# Side-chain changes in a minibinder against an Anaerotignum stalk domain protein

The target is a stalk domain-containing protein from Anaerotignum, possibly just one domain of it: SDTTGSTTKLTVPMGENYLTAGETQVTPDAPAYTNAEGYTMLPVRAISTSLGIDNNNVLWDQATRTVTILYGDRIISMTAGSSVMYVNGSSIPTSSSVEIVNDRTFLPMRDLATALGVTDLTWDTDPTTGKTTTVYMNANR

The starting binder is a helical miniprotein of 93 residues: DEEEEELEVEYERAREVFEKISKIMSLEDLKELKEIIKDLFEREDKDREEGKEEVVEFLKKFGIEPGNSVPLLQILYGLVKIEIERREREEEQ

Structure prediction before any mutation:
């Protein structure tokens, strides 16, 4: 089999114009943020491509405001404003609605990890505010 | 919400189309279909209807009517890509 044993470690500081994929610094289209409901929102395309998904496998449709992500054997679909996403046809409730900010799609960090099959999700918090300061994802592909 | 229901329905419809094409299309046919759908996604909005017609025309050669929704075709594209990869792995064994 063609199983890579390498681990892609993503480090996503909140509110910053960069994230780190391994030792490489990547500029996302828009920074991660905490939404009005208090959920940590991650940029869907930037995270997906940093985990090795080809940019052409993150498909956007303006008319329906739907993003479709093709990741191995996962077909992931979500619509802006919805609180439900789909993985291989199965509906999965999201913690907070899919949001569009600066023409980019955002999803709560746990829901994005679920969609992409990432089980190694951790984060740091500011002990004073309780807000997330940095998100970490490890994907073994 | 209506949009949420539409995605579930679009997946079911794409799955039905995919099951038909997987039974009758060769690996070469699947690769050609994949490229036609990819070309559709690369078109400007004004040319999108022509791209959809090309997908429909190709599938009609196999007696298949896919529907005209972009989310359906995005899902179908994904299903086709997965099947191509599956067949290629089997050929390499």
């Amino acid at each position: 089999s063609d199983t890579t044993g390498s681990t892609t470690k993503l480090t996503v500081p909140m509110g910053e114009n960069y994230l780190t994929a391994g030792e490489t610094q990547v500029t996302p289209d828009a920074p991660a943020y905490t939404n009005a409901e208090g959920y940590t929102m991650l940029p869907v395309r930037a995270i997906s491509t940093s985990l090795g998904i080809d940019n052409n496998n993150v498909l956007w449709d303006q008319a329906t405001r739907t993003v479709t992500i093709l990741y191995g054997d996962r077909i992931i679909s979500m619509t802006a404003g919805s609180s439900v996403m789909y993985v291989n046809g199965s509906s999965i409730p999201t913690s907070s609605s899919v949001e569009i900010v600066n023409d980019r799609t955002f999803l709560p960090m746990r829901d994005l990890a679920t969609a992409l099959g990432v089980t190694d999700l951790t984060w740091d918090t500011d002990p004073t505010t309780g807000k997330t300061t940095t998100v970490y994802m490890n994907a073994n592909r | 919400d209506e949009e949420e229901e539409e995605l579930e329905v679009e997946y079911e419809r794409a799955r039905e189309v995919f099951e038909k094409i997987s039974k009758i299309m060769s690996l070469e046919d699947l690769k050609e279909l994949k490229e036609i759908i990819k070309d559709l996604f690369e078109r400007e909005d004004k040319d999108r209807e022509e791209g959809k017609e090309e997908v429909v025309e190709f599938l009609k050669k196999f007696g298949i009517e896919p529907g005209n929704s972009v989310p359906l075709l995005q899902i179908l594209y994904g299903l086709v890509k997965i099947e191509i990869e599956r067949r290629e792995r089997e050929e390499e064994q």

The site spans target strands bearing Leu59, Asp61, Leu70, Ile75 and Tyr86, together with neighbouring loops. The binder meets it mainly through helices 1 and 4. All structures and binding outcomes here are computed, and none is measured. Each mutant is built on and compared with the incumbent, the best design so far.

## Leucine 7 to arginine, tyrosine 11 to isoleucine

Does changing leucine 7 to arginine and tyrosine 11 to isoleucine sacrifice binding strength?

Result: Yes, predicted strength falls sharply. In the incumbent's helix 1, Leu7 rests on target Ser77, Met78 and Tyr86, and Tyr11 covers target Asn88 and Gly89. The mutant has no reliable docked position, and the two changes cannot be judged separately here.

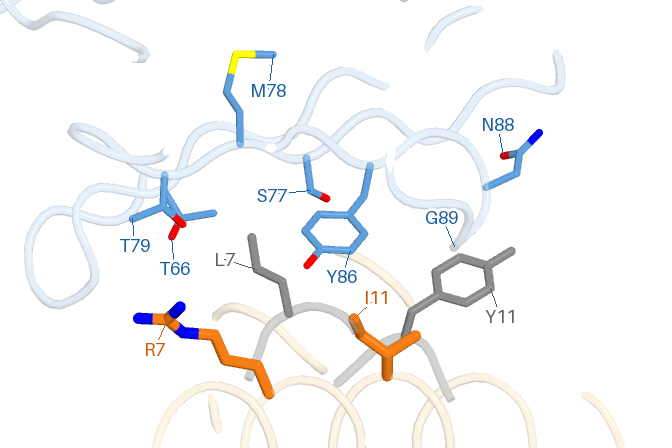
Leucine 7 to arginine and tyrosine 11 to isoleucine, laid onto the earlier pose near target Ser77, Tyr86 and Asn88, with old side chains gray, new ones orange and target residues blue. Here and below, any dashes link polar atoms that lie close in one sampled model; the text goes by what most predictions agree on, which may be fewer bonds.

## Phenylalanine 41 to tryptophan, leucine 79 to serine

Does changing phenylalanine 41 to tryptophan and leucine 79 to serine help, hurt or make no difference?

Result: It hurts predicted binding greatly. Binder Phe41, in helix 2, lies against target Leu59, and binder Leu79, in helix 4, against target Ile75. The mutant cannot be placed with confidence. Crowding by the larger ring or loss of leucine's nonpolar surface could be responsible.

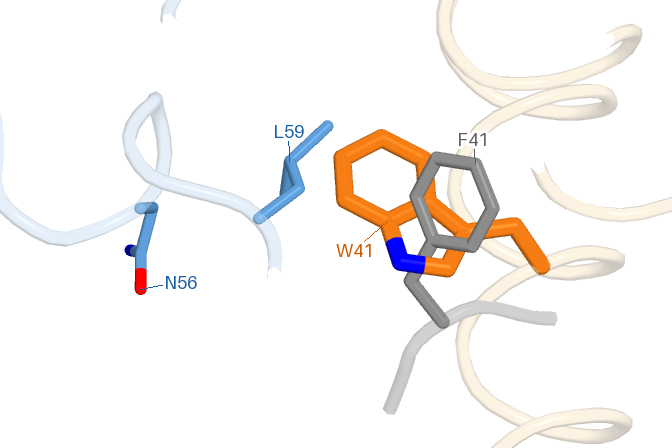
Phenylalanine 41 to tryptophan, laid onto the earlier pose near target Asn56 and Leu59.

## Glutamate 4 to methionine, glycine 78 to leucine

Is the mutant with glutamate 4 to methionine and glycine 78 to leucine worth pursuing?

Result: No, it is predicted to bind worse. Binder Glu4 hydrogen bonds to target Ser82 and the Ser83 backbone, whereas methionine only grazes Ser82. In helix 4, the new Leu78 reaches target Asn57, Leu59, Thr68, Leu70 and Ile75, but binder Gln74, Tyr77 and Ile82 each lose a packing partner. Lost hydrogen bonds or displaced neighbours may outweigh the added packing.

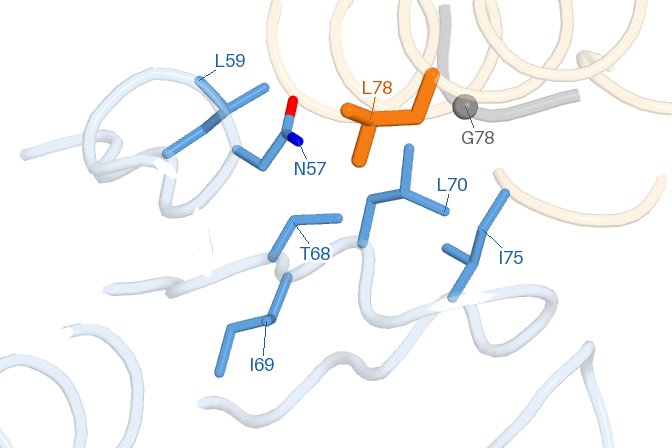
Glycine 78 to leucine, with target Leu59, Thr68, Leu70 and Ile75.

## Valine 70 to leucine

Does changing valine 70 to leucine strengthen binding?

Result: No, predicted binding gets far weaker. Binder Val70, in helix 4, sits against target Asp61, and with leucine no dependable pose emerges. There may be too little room for a longer nonpolar group beside the carboxylate.

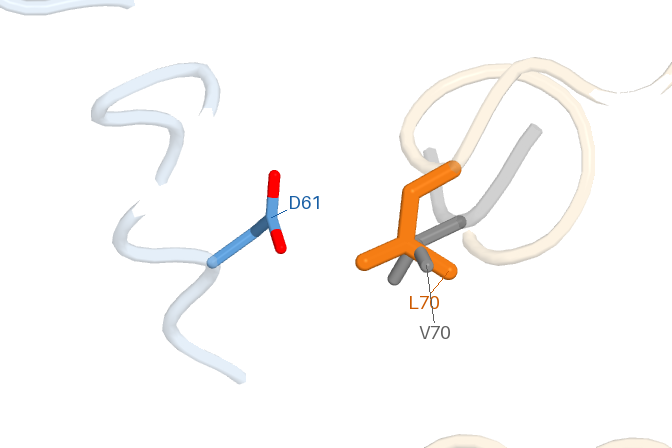
Valine 70 to leucine, with target Asp61.

## Isoleucine 75 to asparagine

Is the interaction likely to be reinforced by changing isoleucine 75 to asparagine?

Result: No, it is likely to be badly undermined. The binder's Ile75 meets the target's own Ile75, and the mutant's placement is uncertain. A polar amide is probably a poor partner for that hydrocarbon surface.

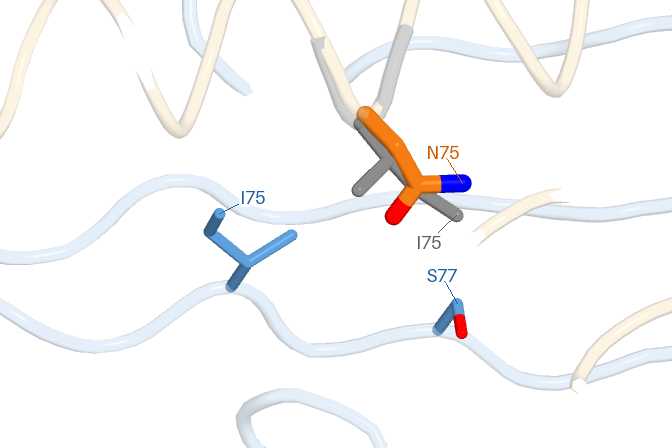
Binder isoleucine 75 to asparagine, with target Ile75 and Ser77.

## Arginine 48 to glutamine

Is the arginine 48 to glutamine mutant predicted to be the better binder?

Result: Yes, it is predicted better and becomes the incumbent. Binder Arg48, in helix 3, forms a salt bridge with target Asp61, while glutamine makes no lasting target contact in this model. The contacts do not explain the gain, though exposed salt bridges often contribute little because water competes for both charges.

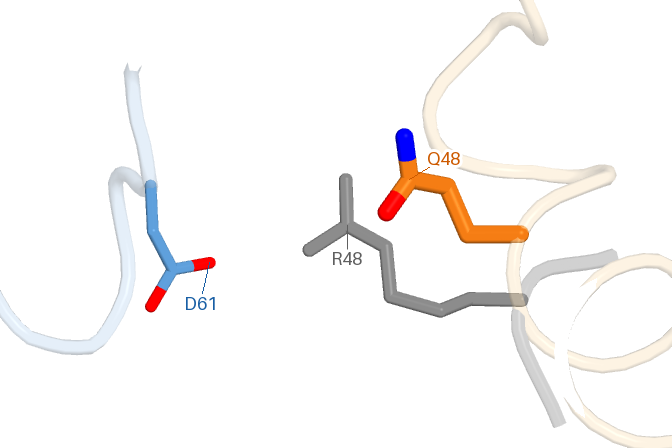
Arginine 48 to glutamine, with target Asp61.

## Leucine 7 to arginine

Does changing leucine 7 to arginine on its own sacrifice binding strength?

Result: Yes, the predicted loss is large. Binder Leu7 now packs against target Thr66, Ser77, Met78 and Tyr86, and arginine keeps only Thr66 and Tyr86. A long, charged side chain seems to fill this spot poorly, which could be enough to account for the earlier double mutant.

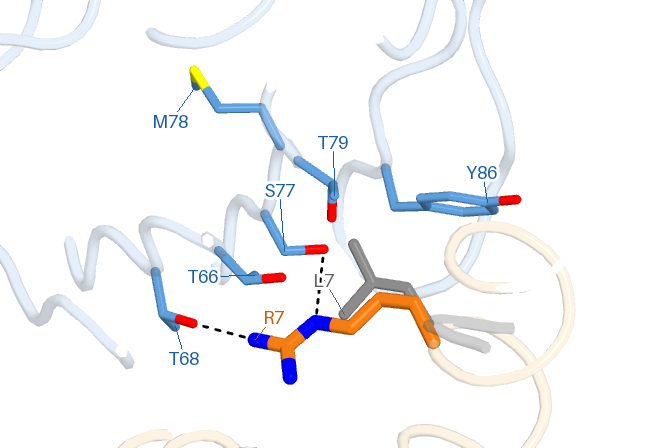
Leucine 7 to arginine, with target Thr66, Ser77, Met78 and Tyr86.

## Leucine 7 to phenylalanine

Does changing leucine 7 to phenylalanine help, hurt or make no difference?

Result: It hurts predicted binding greatly. The ring keeps target Ser77 and Tyr86 but misses Thr66 and Met78, and binder Pro71 comes away from target Thr64. Being nonpolar is apparently not enough, and shape seems to matter too.

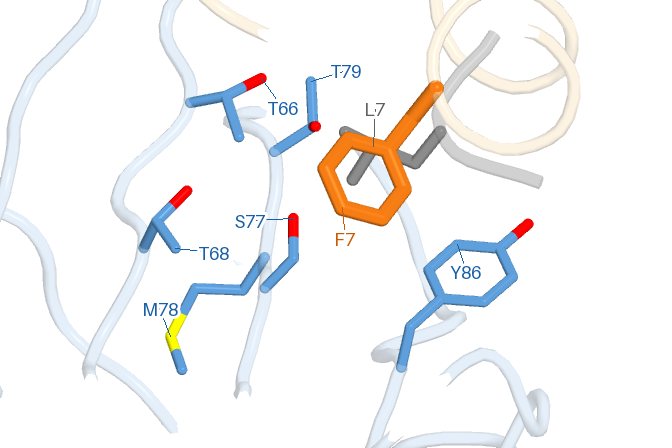
Leucine 7 to phenylalanine, with target Thr66, Ser77, Met78 and Tyr86.

## Leucine 79 to isoleucine, lysine 81 to tyrosine

Is the mutant with leucine 79 to isoleucine and lysine 81 to tyrosine worth pursuing?

Result: No, it is predicted to bind far worse. Binder Leu79 leans on target Ile75, while binder Lys81 just brushes target Asn57 and Leu70. The mutant yields no trustworthy pose, so either the altered branching or the bulky ring could be at fault.

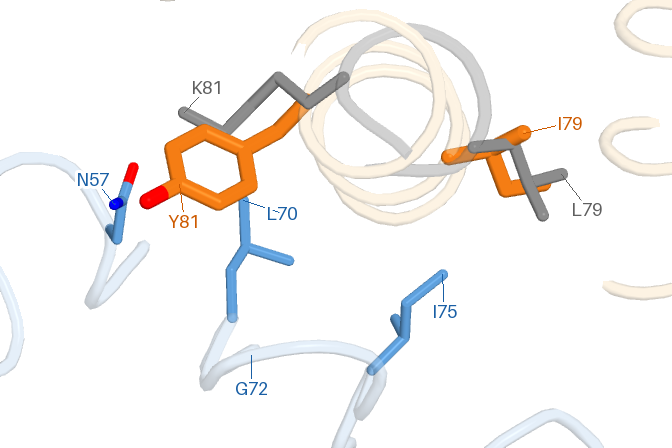
Leucine 79 to isoleucine and lysine 81 to tyrosine, with target Asn57, Leu70 and Ile75.

## Glutamate 8 to aspartate

Does changing glutamate 8 to aspartate strengthen binding?

Result: No, predicted binding stays about the same, and the incumbent stands. Both acids lie against target Tyr86 from helix 1, and binder Pro71 picks up target Thr66 in the mutant. The shorter side chain appears to serve equally well.

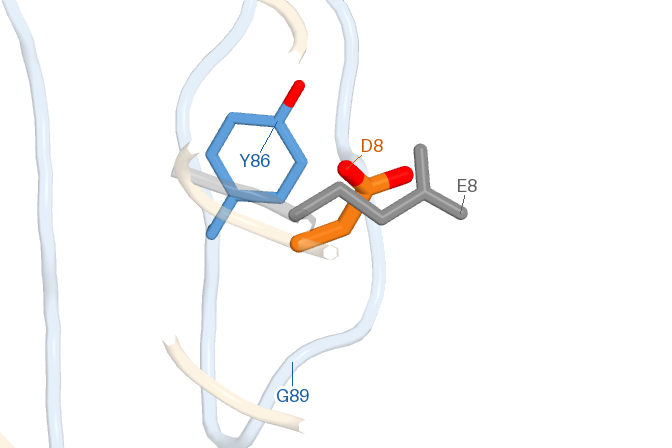
Glutamate 8 to aspartate, with target Tyr86 and Gly89.

## Leucine 7 to glutamine

Is the interaction likely to be reinforced by changing leucine 7 to glutamine?

Result: No, it is likely undermined, though less than by arginine or phenylalanine. Glutamine hydrogen bonds to target Ser77 and keeps Tyr86, but gives up Thr66 and Met78. All three replacements lose Met78, suggesting that leucine's compact, branched shape fits this patch best.

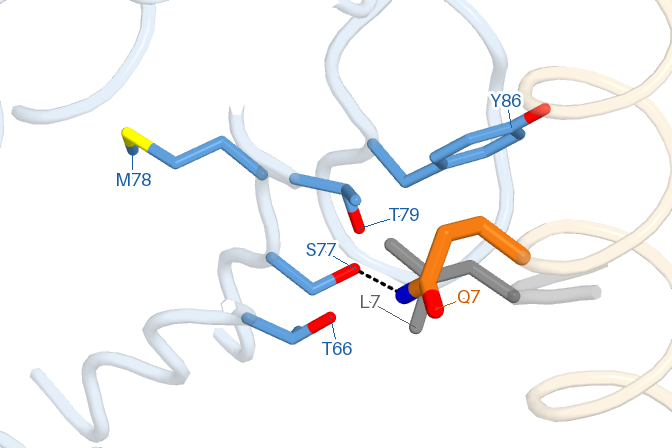
Leucine 7 to glutamine, with target Thr66, Ser77, Met78 and Tyr86.

## Lysine 38 to arginine, glutamate 85 to arginine

Is the mutant with lysine 38 to arginine and glutamate 85 to arginine predicted to be the better binder?

Result: Yes, it is predicted better, and both changes are kept. Neither residue at binder position 38, in helix 2, holds a steady target contact. In helix 4, Glu85 has none either, but Arg85 forms a salt bridge with target Asp73 and a hydrogen bond to the Gly72 backbone. Binder Glu4 also gains contacts with target Ser82 and Ser83. Reversing the charge near an acidic loop is a plausible cause, but this pair does not isolate it.

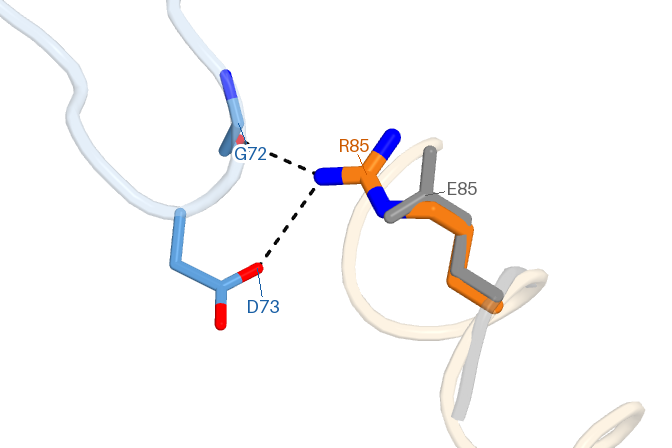
Glutamate 85 to arginine, with target Gly72 and Asp73.

## Aspartate 45 to tyrosine

Does changing aspartate 45 to tyrosine sacrifice binding strength?

Result: No, predicted strength is about the same, and the incumbent stays. Neither side chain reaches steadily from helix 3 to the target. Shifts elsewhere may cancel out: binder Arg38 gains a hydrogen bond to the target's Asn56 backbone, for example, while binder Lys81 loses one to target Asn57.

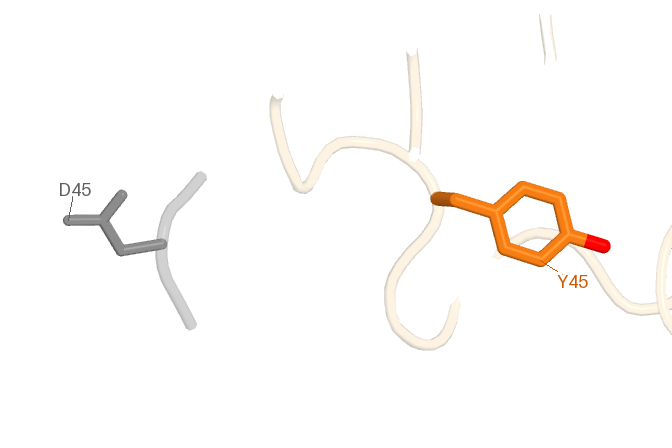
Aspartate 45 to tyrosine, with the old binder laid onto the new pose and no target residue near enough to draw.

## Arginine 85 to leucine

Does changing arginine 85 to leucine help, hurt or make no difference?

Result: It hurts predicted binding. Leucine can make neither the salt bridge to target Asp73 nor the hydrogen bond to Gly72, and it finds no substitute. Since binder Arg38 is still present, this supports a contribution from Arg85 itself.

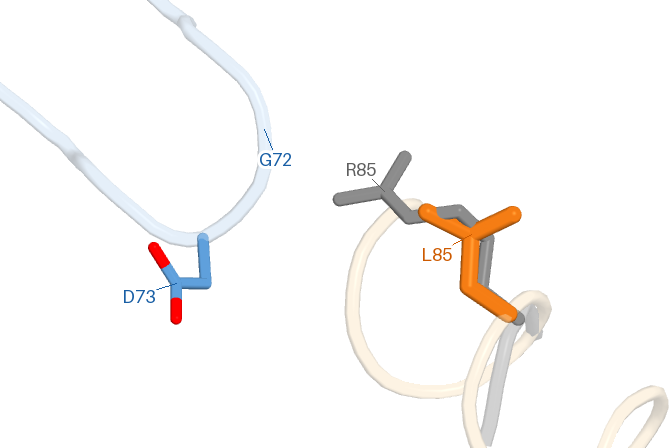
Arginine 85 to leucine, with target Gly72 and Asp73.

## Valine 70 to glycine

Is the valine 70 to glycine mutant worth pursuing?

Result: Yes, it is predicted to bind better and becomes the incumbent. Glycine hardly reaches target Asp61, where valine packed, but binder Phe41 gains target Trp60 and Asp61, and binder Arg38 gains target Asn56. Binder Glu4 and Ile82 give up some contacts. Taken with the leucine mutant, this suggests that less bulk here lets helix 2 settle closer.

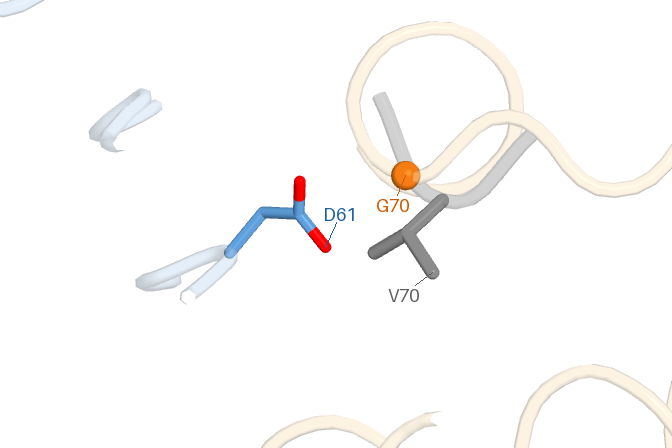
Valine 70 to glycine, with target Asp61.

## Aspartate 45 to tyrosine, with glycine at 70

Does changing aspartate 45 to tyrosine strengthen binding in this incumbent?

Result: No, predicted binding gets weaker. Binder Asp45 now rests on target Gln62, while tyrosine has no stable partner. Binder Phe41 and Arg38 also lose their newly gained contacts. A change that was neutral away from the target seems costly once this region sits closer.

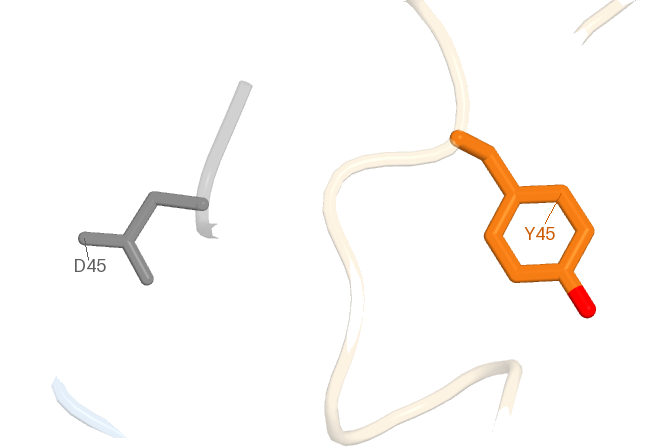
Aspartate 45 to tyrosine in the Gly70 binder, with the old binder laid onto the new pose and no target residue near enough to draw.

## The best design

The best design combines arginine 48 to glutamine, lysine 38 to arginine, glutamate 85 to arginine and valine 70 to glycine. It is predicted to bind far better than the start, with a confidently modelled interface.

Its sequence is: DEEEEELEVEYERAREVFEKISKIMSLEDLKELKEIIRDLFEREDKDQEEGKEEVVEFLKKFGIEPGNSGPLLQILYGLVKIEIRRREREEEQ

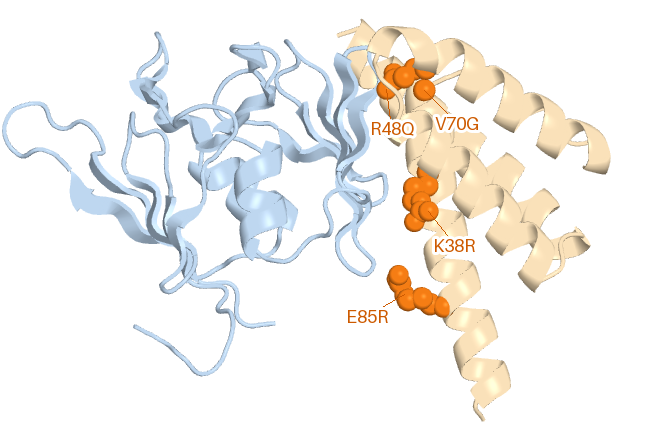
The whole final complex, with the target pale blue, the binder pale orange and side chains that differ from the start as orange spheres.

## What this target wants from a binder

The predictions favor well-fitted nonpolar side chains at the centre: leucine at binder position 7, against target Thr66 and Tyr86, and isoleucine at 75, against target Ile75. Binder Tyr11, Phe41 and Leu79 also pack against the target, though they are changed only in pairs. Binder Gln74, never varied, hydrogen bonds to target Thr68 and the nearby backbone.

At the edges, the predictions favor arginine at binder position 85 for target Asp73, and glycine at 70 beside target Asp61. Glutamine is preferred at 48, where in the final model it hydrogen bonds to the backbone of target Trp60 and Gln62, while binder Lys52 pairs with Asp61. Either acid serves at position 8.

They disfavor charged, polar or aromatic replacements at binder position 7, asparagine at 75, added bulk at 70, leucine at 85, and tyrosine at 45 once that position meets the target.